User: The target is a DUF192 domain-containing protein from Bacteriovoracales. Its site mixes positively charged side chains with polar groups, aromatic rings and exposed backbone, and a binder has to accommodate them all side by side.

Target: MRFLLSQTLPSLFPLITLSVMLTGCNSDSASHLDKLKIRKLVLPSGVEIKTYIAKSHQEQKKGLSGVLPQDFSDKEAMLFPMDRMRARQFWMPNTHFNLDIIYLNKDMYVLEIHRNLAHFPKDGPDHLIPRSKTVFSQHVLELKASSPYAQEIQPGMILKFKD

Starting minibinder, 64 residues: MIKLEFESKEEALDFARLLTRIYRETDDDEIAEEAYSLMDQVYDQVKGEKDEEIDQVFVDFFRR

Modelled complex:
Amino acid sequence: MRFLLSQTLPSLFPLITLSVMLTGCNSDSASHLDKLKIRKLVLPSGVEIKTYIAKSHQEQKKGLSGVLPQDFSDKEAMLFPMDRMRARQFWMPNTHFNLDIIYLNKDMYVLEIHRNLAHFPKDGPDHLIPRSKTVFSQHVLELKASSPYAQEIQPGMILKFKD
Amino acid sequence: MIKLEFESKEEALDFARLLTRIYRETDDDEIAEEAYSLMDQVYDQVKGEKDEEIDQVFVDFFRR
């Protein structure tokens, strides 16, 4: 009986590899948030918003993609600092909760808000991925659309960091 | 200094669309910075034209 060793080894490796691949895929969920610099916004109510700073190309490309609703709270936000005023649009690949998109000038003045931009839990096709309105702006801030604290932010406000 | 020069709007837009694919797909910050710099050069040549197709190409490049 010569065939038992060859059949078991190849089958076992693909199954093990598949399990490792699935476990490895979870590394993209919210672990990238742990590497970001954090600042605290203070809202008019006195509530502090933990704000992740997505500065680099890779950080901004990733954004909140892969982040599950339980890993991002109503008191958290992501800031996208930009180098200049420009026509800006955001989109929602691989997202798991709706966002309020807050468009800012260089001084953190709130120019406009796209509320409740729909999430899209897939990577494509590109034409199906929800997009925000295009706004001439510099920085952009994102919060969960379901957050009651996102509603405190209104056009005409200047957003303030604690330090 | 070496400058990019285009014979037509269509040629400039085709180049801008190539830069957009590179910028979106790359995880290399140096490649991204180079694509951004080249896109600024394209923008400088076509800014001031009232053209929705041109405007949309730049919106697409800078979209996050």

How does this design meet the site?

Expert: Every structure here, and every gain, loss or tie, is computed rather than measured. Binder residues Y23 to D27 hydrogen-bond through their backbone to target H57, Q58 and K61. In helix 2, binder Y36 bonds to target D83, and binder D40 pairs with target R84 and R86. At the C-terminal end, binder V59, F62, R63 and R64 lie along the target stretch from R86 to W91.

User: Does Y23→W + F62→Y improve predicted binding?

Expert: No, it's roughly neutral, so the starting design remains the template, meaning the best design so far. In helix 1, W23 meets target H57 as the tyrosine does. In helix 3, Y62 still rests against target R86 and adds a hydrogen bond to it, but binder T26 loses its bond to target K61.

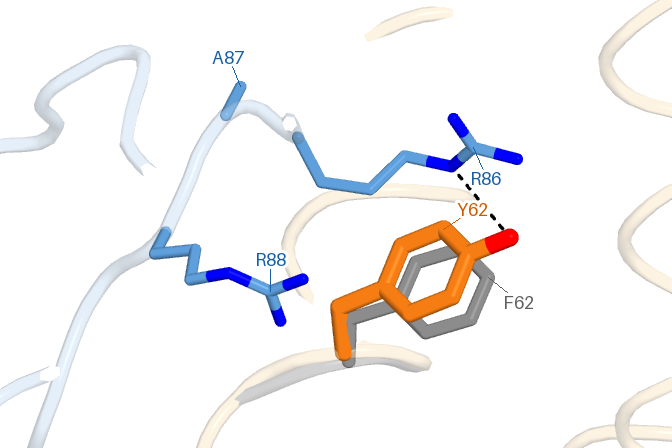
Binder F62→Y beside target R86, A87 and R88, with the old side chain gray, the new one orange and target residues blue. The close-ups each come from a single predicted structure, whose polar contacts are dashed; the discussion ignores those that don't recur across predictions.

User: Is the Y23→F + R63→K variant predicted to bind more tightly than the template?

Expert: No, less tightly. F23 keeps the contacts with target H57. In the binder's tail, R63 lies against target Q89, F90, W91 and R131, whereas lysine reaches only W91 and R131 and keeps a positive charge near the latter. Lost packing may be the cost, though neither substitution is isolated.

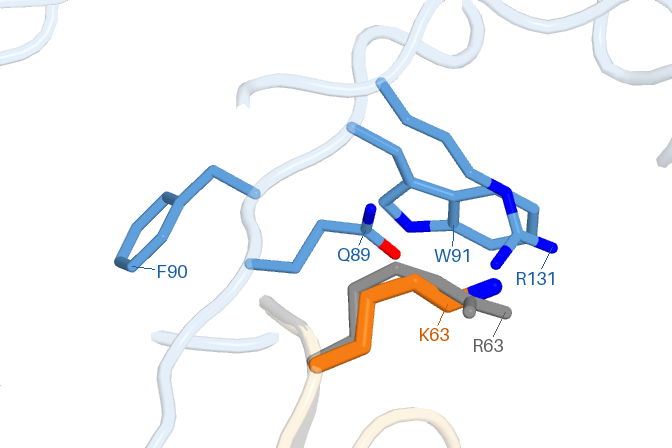
Binder R63→K beside target Q89, F90, W91 and R131.

User: Can you tell me whether A12→L + R63→A improves or worsens modelled binding?

Expert: It worsens it. Binder position 12, in helix 1, has no lasting target contact either way. A63 only grazes target Q89 and R131 and leaves F90 and W91 altogether, a plausible cause, although L12 could also affect the binder's fold.

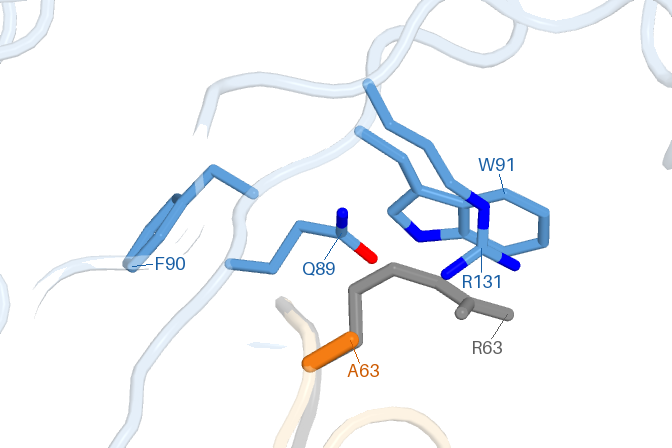
Binder R63→A beside target Q89, F90, W91 and R131.

User: Would F62→K make the binder better?

Expert: Probably not; the prediction looks worse. The ring's contact with target R86 gives way to lysine contacts with target Q60 and M82. The binder shifts, and its R64 loses hydrogen bonds to target H57 and Q60. An aromatic ring likely suits the neighbouring arginine better than another positive charge does.

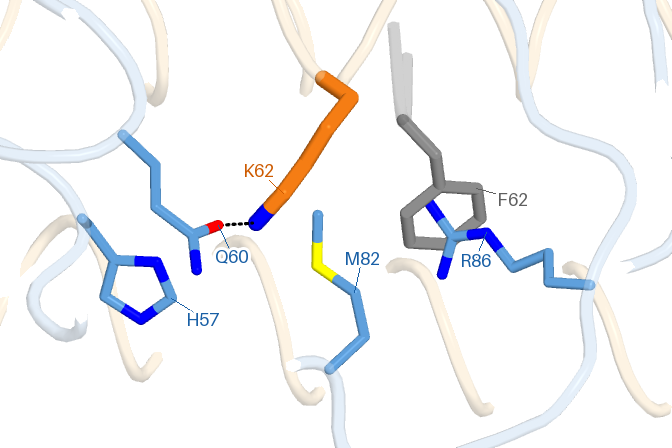
Binder F62→K with target H57, Q60, M82 and R86.

User: How would R24→M change the interaction?

Expert: It is predicted to weaken it. This helix 1 position keeps its backbone bond to target K61, while binder R64 loses a hydrogen bond to target Q60. The local contacts don't explain the decline.

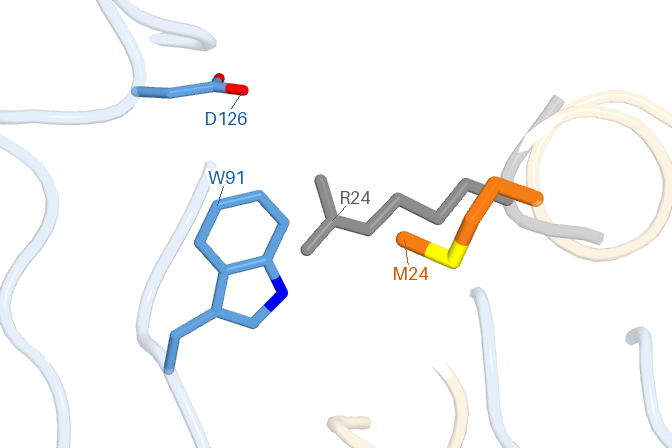
Binder R24→M with target W91 and D126.

User: Would R63→M be a step backward?

Expert: No, a predicted step forward, and this variant becomes the template. Methionine covers target Q89, F90, W91 and R131 as arginine does, probably preserving the packing while relieving repulsion from R131. Binder D60 also gains a salt bridge to R131, but that appears in the poorer K63 and A63 variants too.

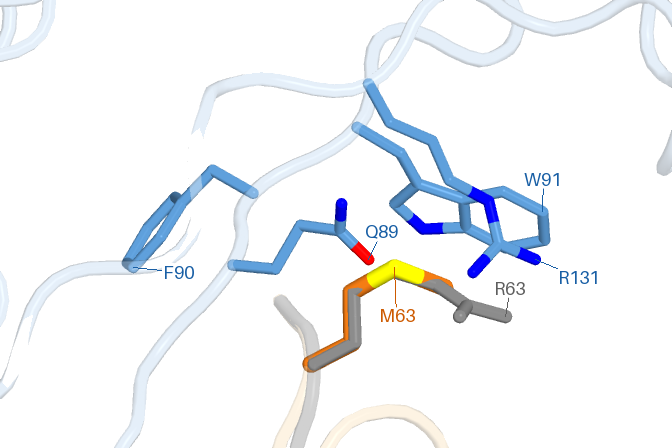
Binder R63→M beside target Q89, F90, W91 and R131.

User: Does E33→D + M63→A improve predicted binding?

Expert: No, it makes it far worse. Neither acid at binder position 33, in helix 2, holds a steady target contact here. Alanine gives up methionine's packing and merely brushes target Q89 and R131, again suggesting that this aromatic patch needs a larger side chain.

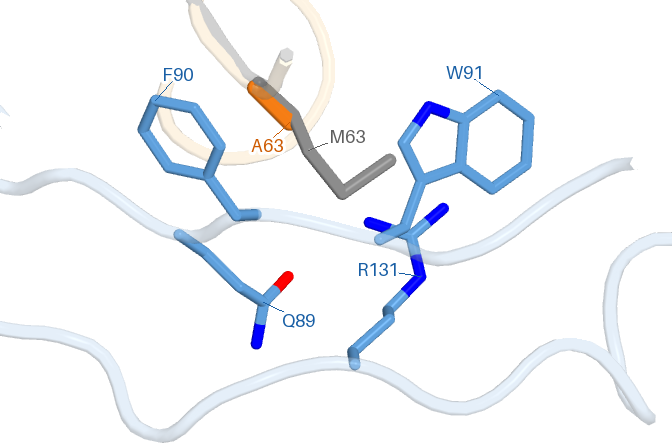
Binder M63→A beside target Q89, F90, W91 and R131.

User: Is the V59→I + M63→I variant expected to bind more tightly than the template?

Expert: No, about as tightly, and the template stays. I63 touches the same residues as methionine, so another sizeable nonpolar side chain seems acceptable. In helix 3, I59 keeps valine's contact with target Q89 but loses target T134.

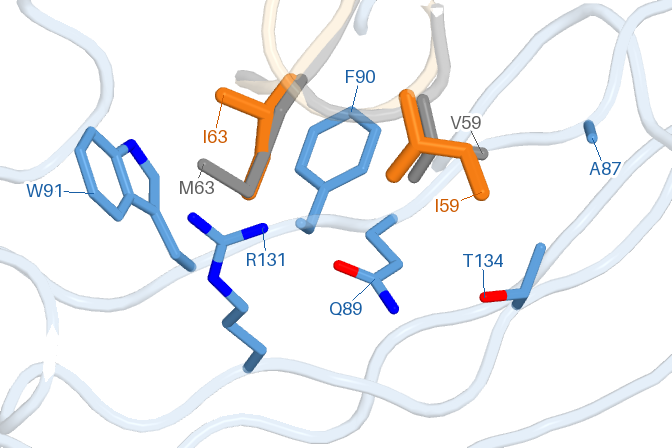
Binder M63→I + V59→I with target A87, Q89, F90, W91, R131 and T134.

User: Can you tell me whether E25→Q + V59→L improves or worsens computed binding?

Expert: It worsens it. Binder position 25, ending helix 1, only skims target K61 either way. L59 adds target A87 and R88 to valine's contacts, while binder R24 loses a salt bridge to target D126. The broader contact brings no net benefit, and either substitution could be responsible.

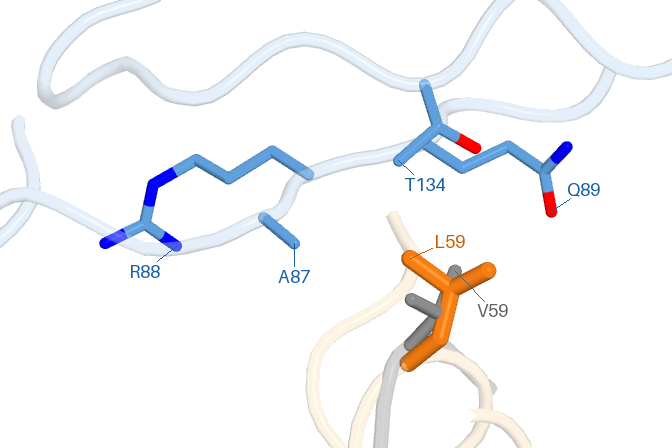
Binder V59→L beside target A87, R88, Q89 and T134.

User: Would R21→K + D29→E make the binder better?

Expert: Probably, yes; the prediction improves, and both substitutions enter the template. Binder position 21, in helix 1, stays out of steady contact. In helix 2, D29 hardly reaches the target, but E29 settles against target S56 and H57 and hydrogen-bonds to the backbone of H57 and Q58. Glutamate's extra methylene plausibly supplies the reach, though K21 may contribute to the gain.

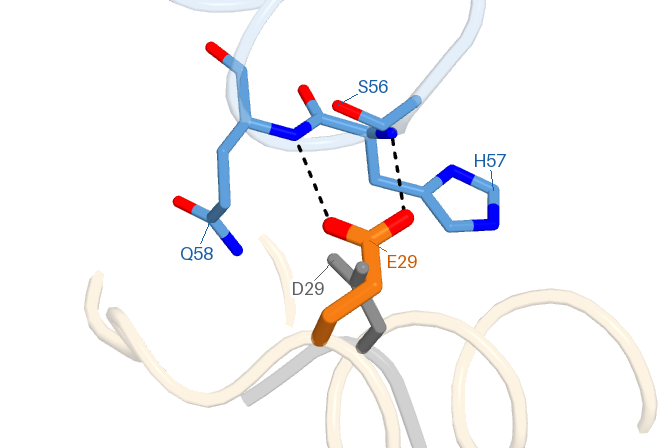
Binder D29→E beside target S56, H57 and Q58.

User: How would T26→E change the interaction?

Expert: It would be expected to weaken it. This binder loop residue keeps its backbone bond to target K61 and adds one to target Q58, so the contacts leave the result unexplained.

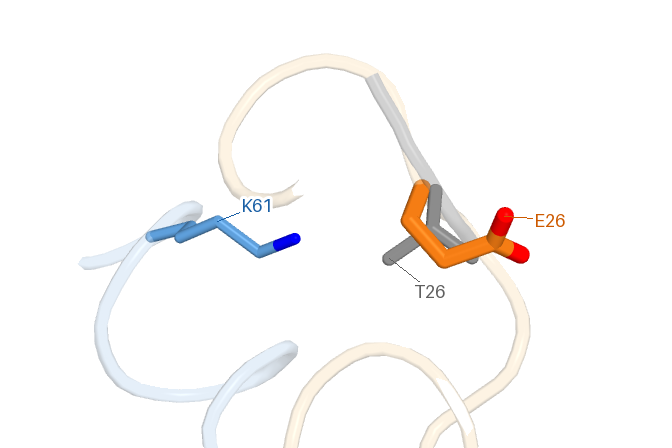
Binder T26→E beside target K61.

User: Would D28→N + Y43→W be a step backward?

Expert: No, the prediction is more like standing still, and the template is unchanged. Both binder positions remain peripheral: loop residue 28 grazes target Q58, and helix 2 residue 43 grazes target R84 and R86.

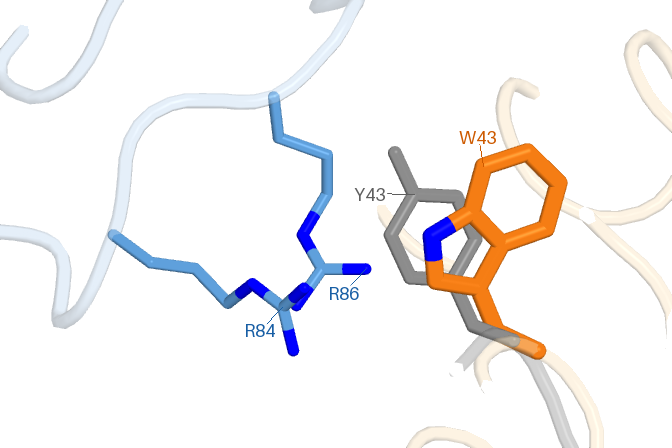
Binder Y43→W near target R84 and R86.

User: Does D28→A + A32→P improve modelled binding?

Expert: No, it makes it worse. A28 now leans on target K61, but P32 loses alanine's contact with target H57. The binder moves, its Y23 no longer rests on H57, and its E29 loses the bond to that residue's backbone. Proline lacks a backbone NH and may distort helix 2, though its effect isn't isolated.

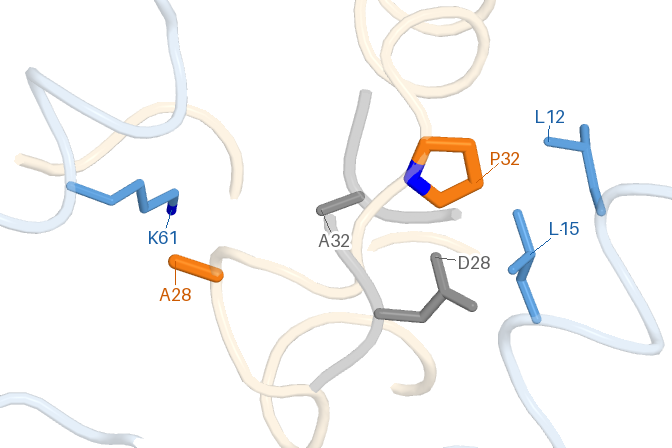
Binder A32→P + D28→A, with the old binder laid onto the new pose, and target L12, L15 and K61.

User: Is the R24→W variant predicted to bind more tightly than the template?

Expert: No, far less tightly. Here binder R24 only brushes target K61 and W91, while tryptophan presses against K61 and bonds to it through the backbone. Those gains don't explain the drop. Since methionine also fares worse, arginine's charge may matter, perhaps through the pairing with target D126 seen in an earlier template.

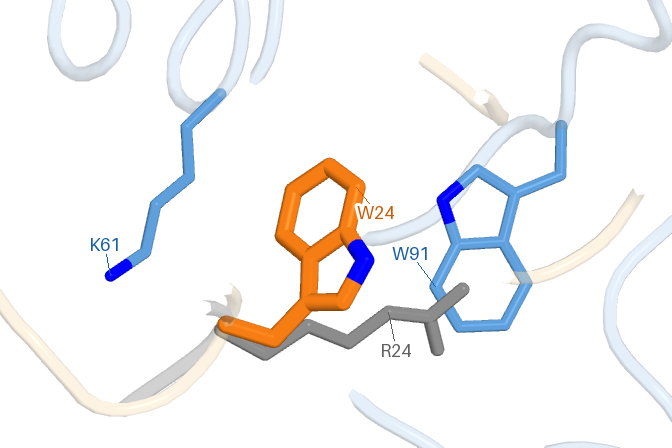
Binder R24→W with target K61 and W91.

User: Can you tell me whether E33→R + F62→Y improves or worsens predicted binding?

Expert: It improves it, and both substitutions join the template. R33 gives up glutamate's hydrogen bond to target H57, present in this template. Y62 keeps the ring against target R86 and adds a hydrogen bond, while binder Y43 also closes onto R86. The hydroxyl is a tempting explanation, but F62→Y is neutral alongside Y23→W, so the credit belongs to the pair.

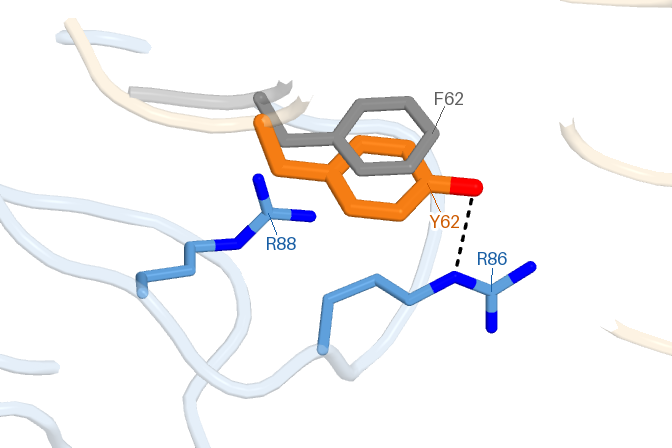
Binder F62→Y beside target R86 and R88.

User: Would R24→W + V59→I make the binder better?

Expert: Probably not; the prediction looks far worse. I59 retains valine's contacts with target Q89 and T134, W24 adds packing against target K61, and binder Y62 loses its hydrogen bond to target R86. Tryptophan is the likelier cause, given its effect alone.

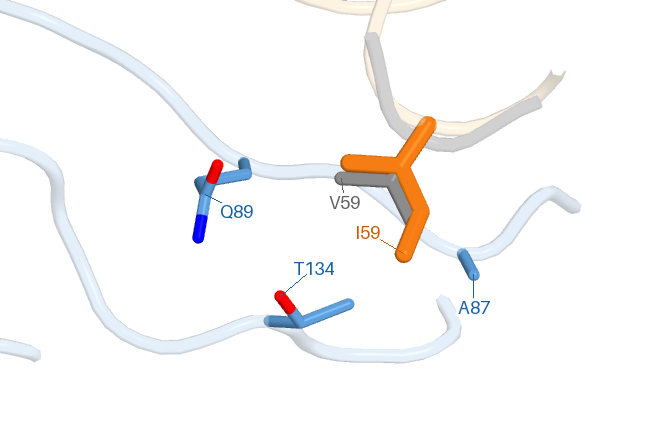
Binder V59→I beside target A87, Q89 and T134.

User: How would R24→W + Y62→F change the interaction?

Expert: It is predicted to weaken it greatly. W24 gains packing against target K61 and W91. F62 still touches target R86 but loses the hydrogen bond, and binder Y43 no longer rests there. Tryptophan alone causes a large decline, so the hydroxyl's share is uncertain.

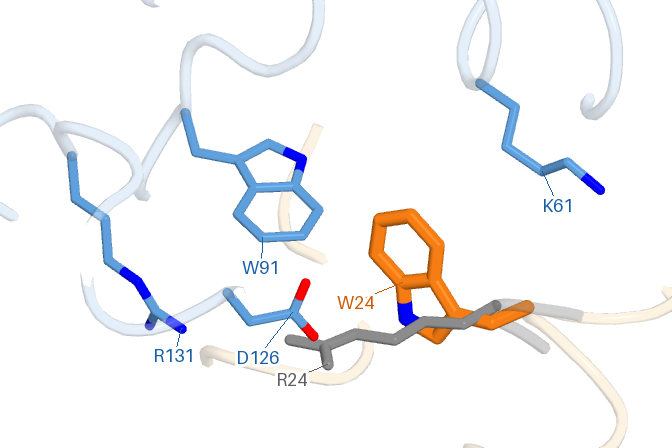
Binder R24→W with target K61, W91, D126 and R131.

User: Which design comes out best, and what does this target want from a binder?

Expert: The best carries R21→K + D29→E + E33→R + F62→Y + R63→M and is predicted to be far better than the start, with a confidently modelled interface.

Its sequence: MIKLEFESKEEALDFARLLTKIYRETDDEEIAREAYSLMDQVYDQVKGEKDEEIDQVFVDFYMR

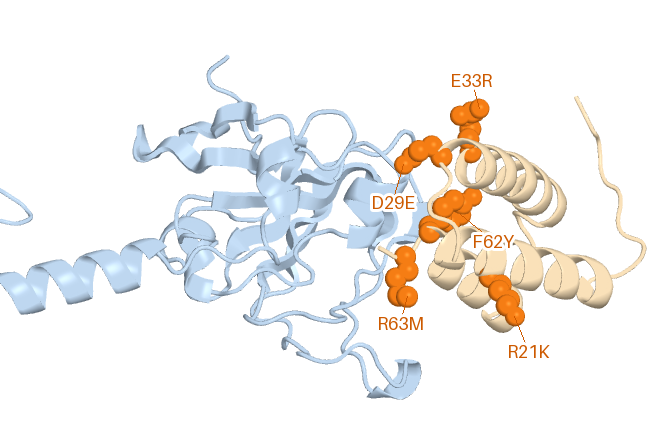
The whole final complex, with the target pale blue, the binder pale orange and side chains that differ from the start as orange spheres.

The predictions favor a sizeable, uncharged side chain at binder position 63, against target Q89, F90, W91 and R131. Methionine there is the only gain traced to a single substitution, and isoleucine appears tolerated. They also favor an aromatic ring at binder position 62 against target R86, and a glutamate at 29 reaching the backbone of target H57 and Q58, although Y62 and E29 each arrive with a partner substitution.

Around these, the best design keeps its backbone bonds from residues 23 to 27, acidic D27, D40 and D60 opposite the target's positive charges, and R64 pairing backbone to backbone with target Q89 and W91.

On the binder, the predictions favor retaining R24, T26, A32 and V59. They argue against tryptophan or methionine at 24, glutamate at 26 and lysine at 62. Less certainly, because the evidence comes from paired substitutions, they also disfavor alanine or lysine at 63, proline at 32 and leucine at 59.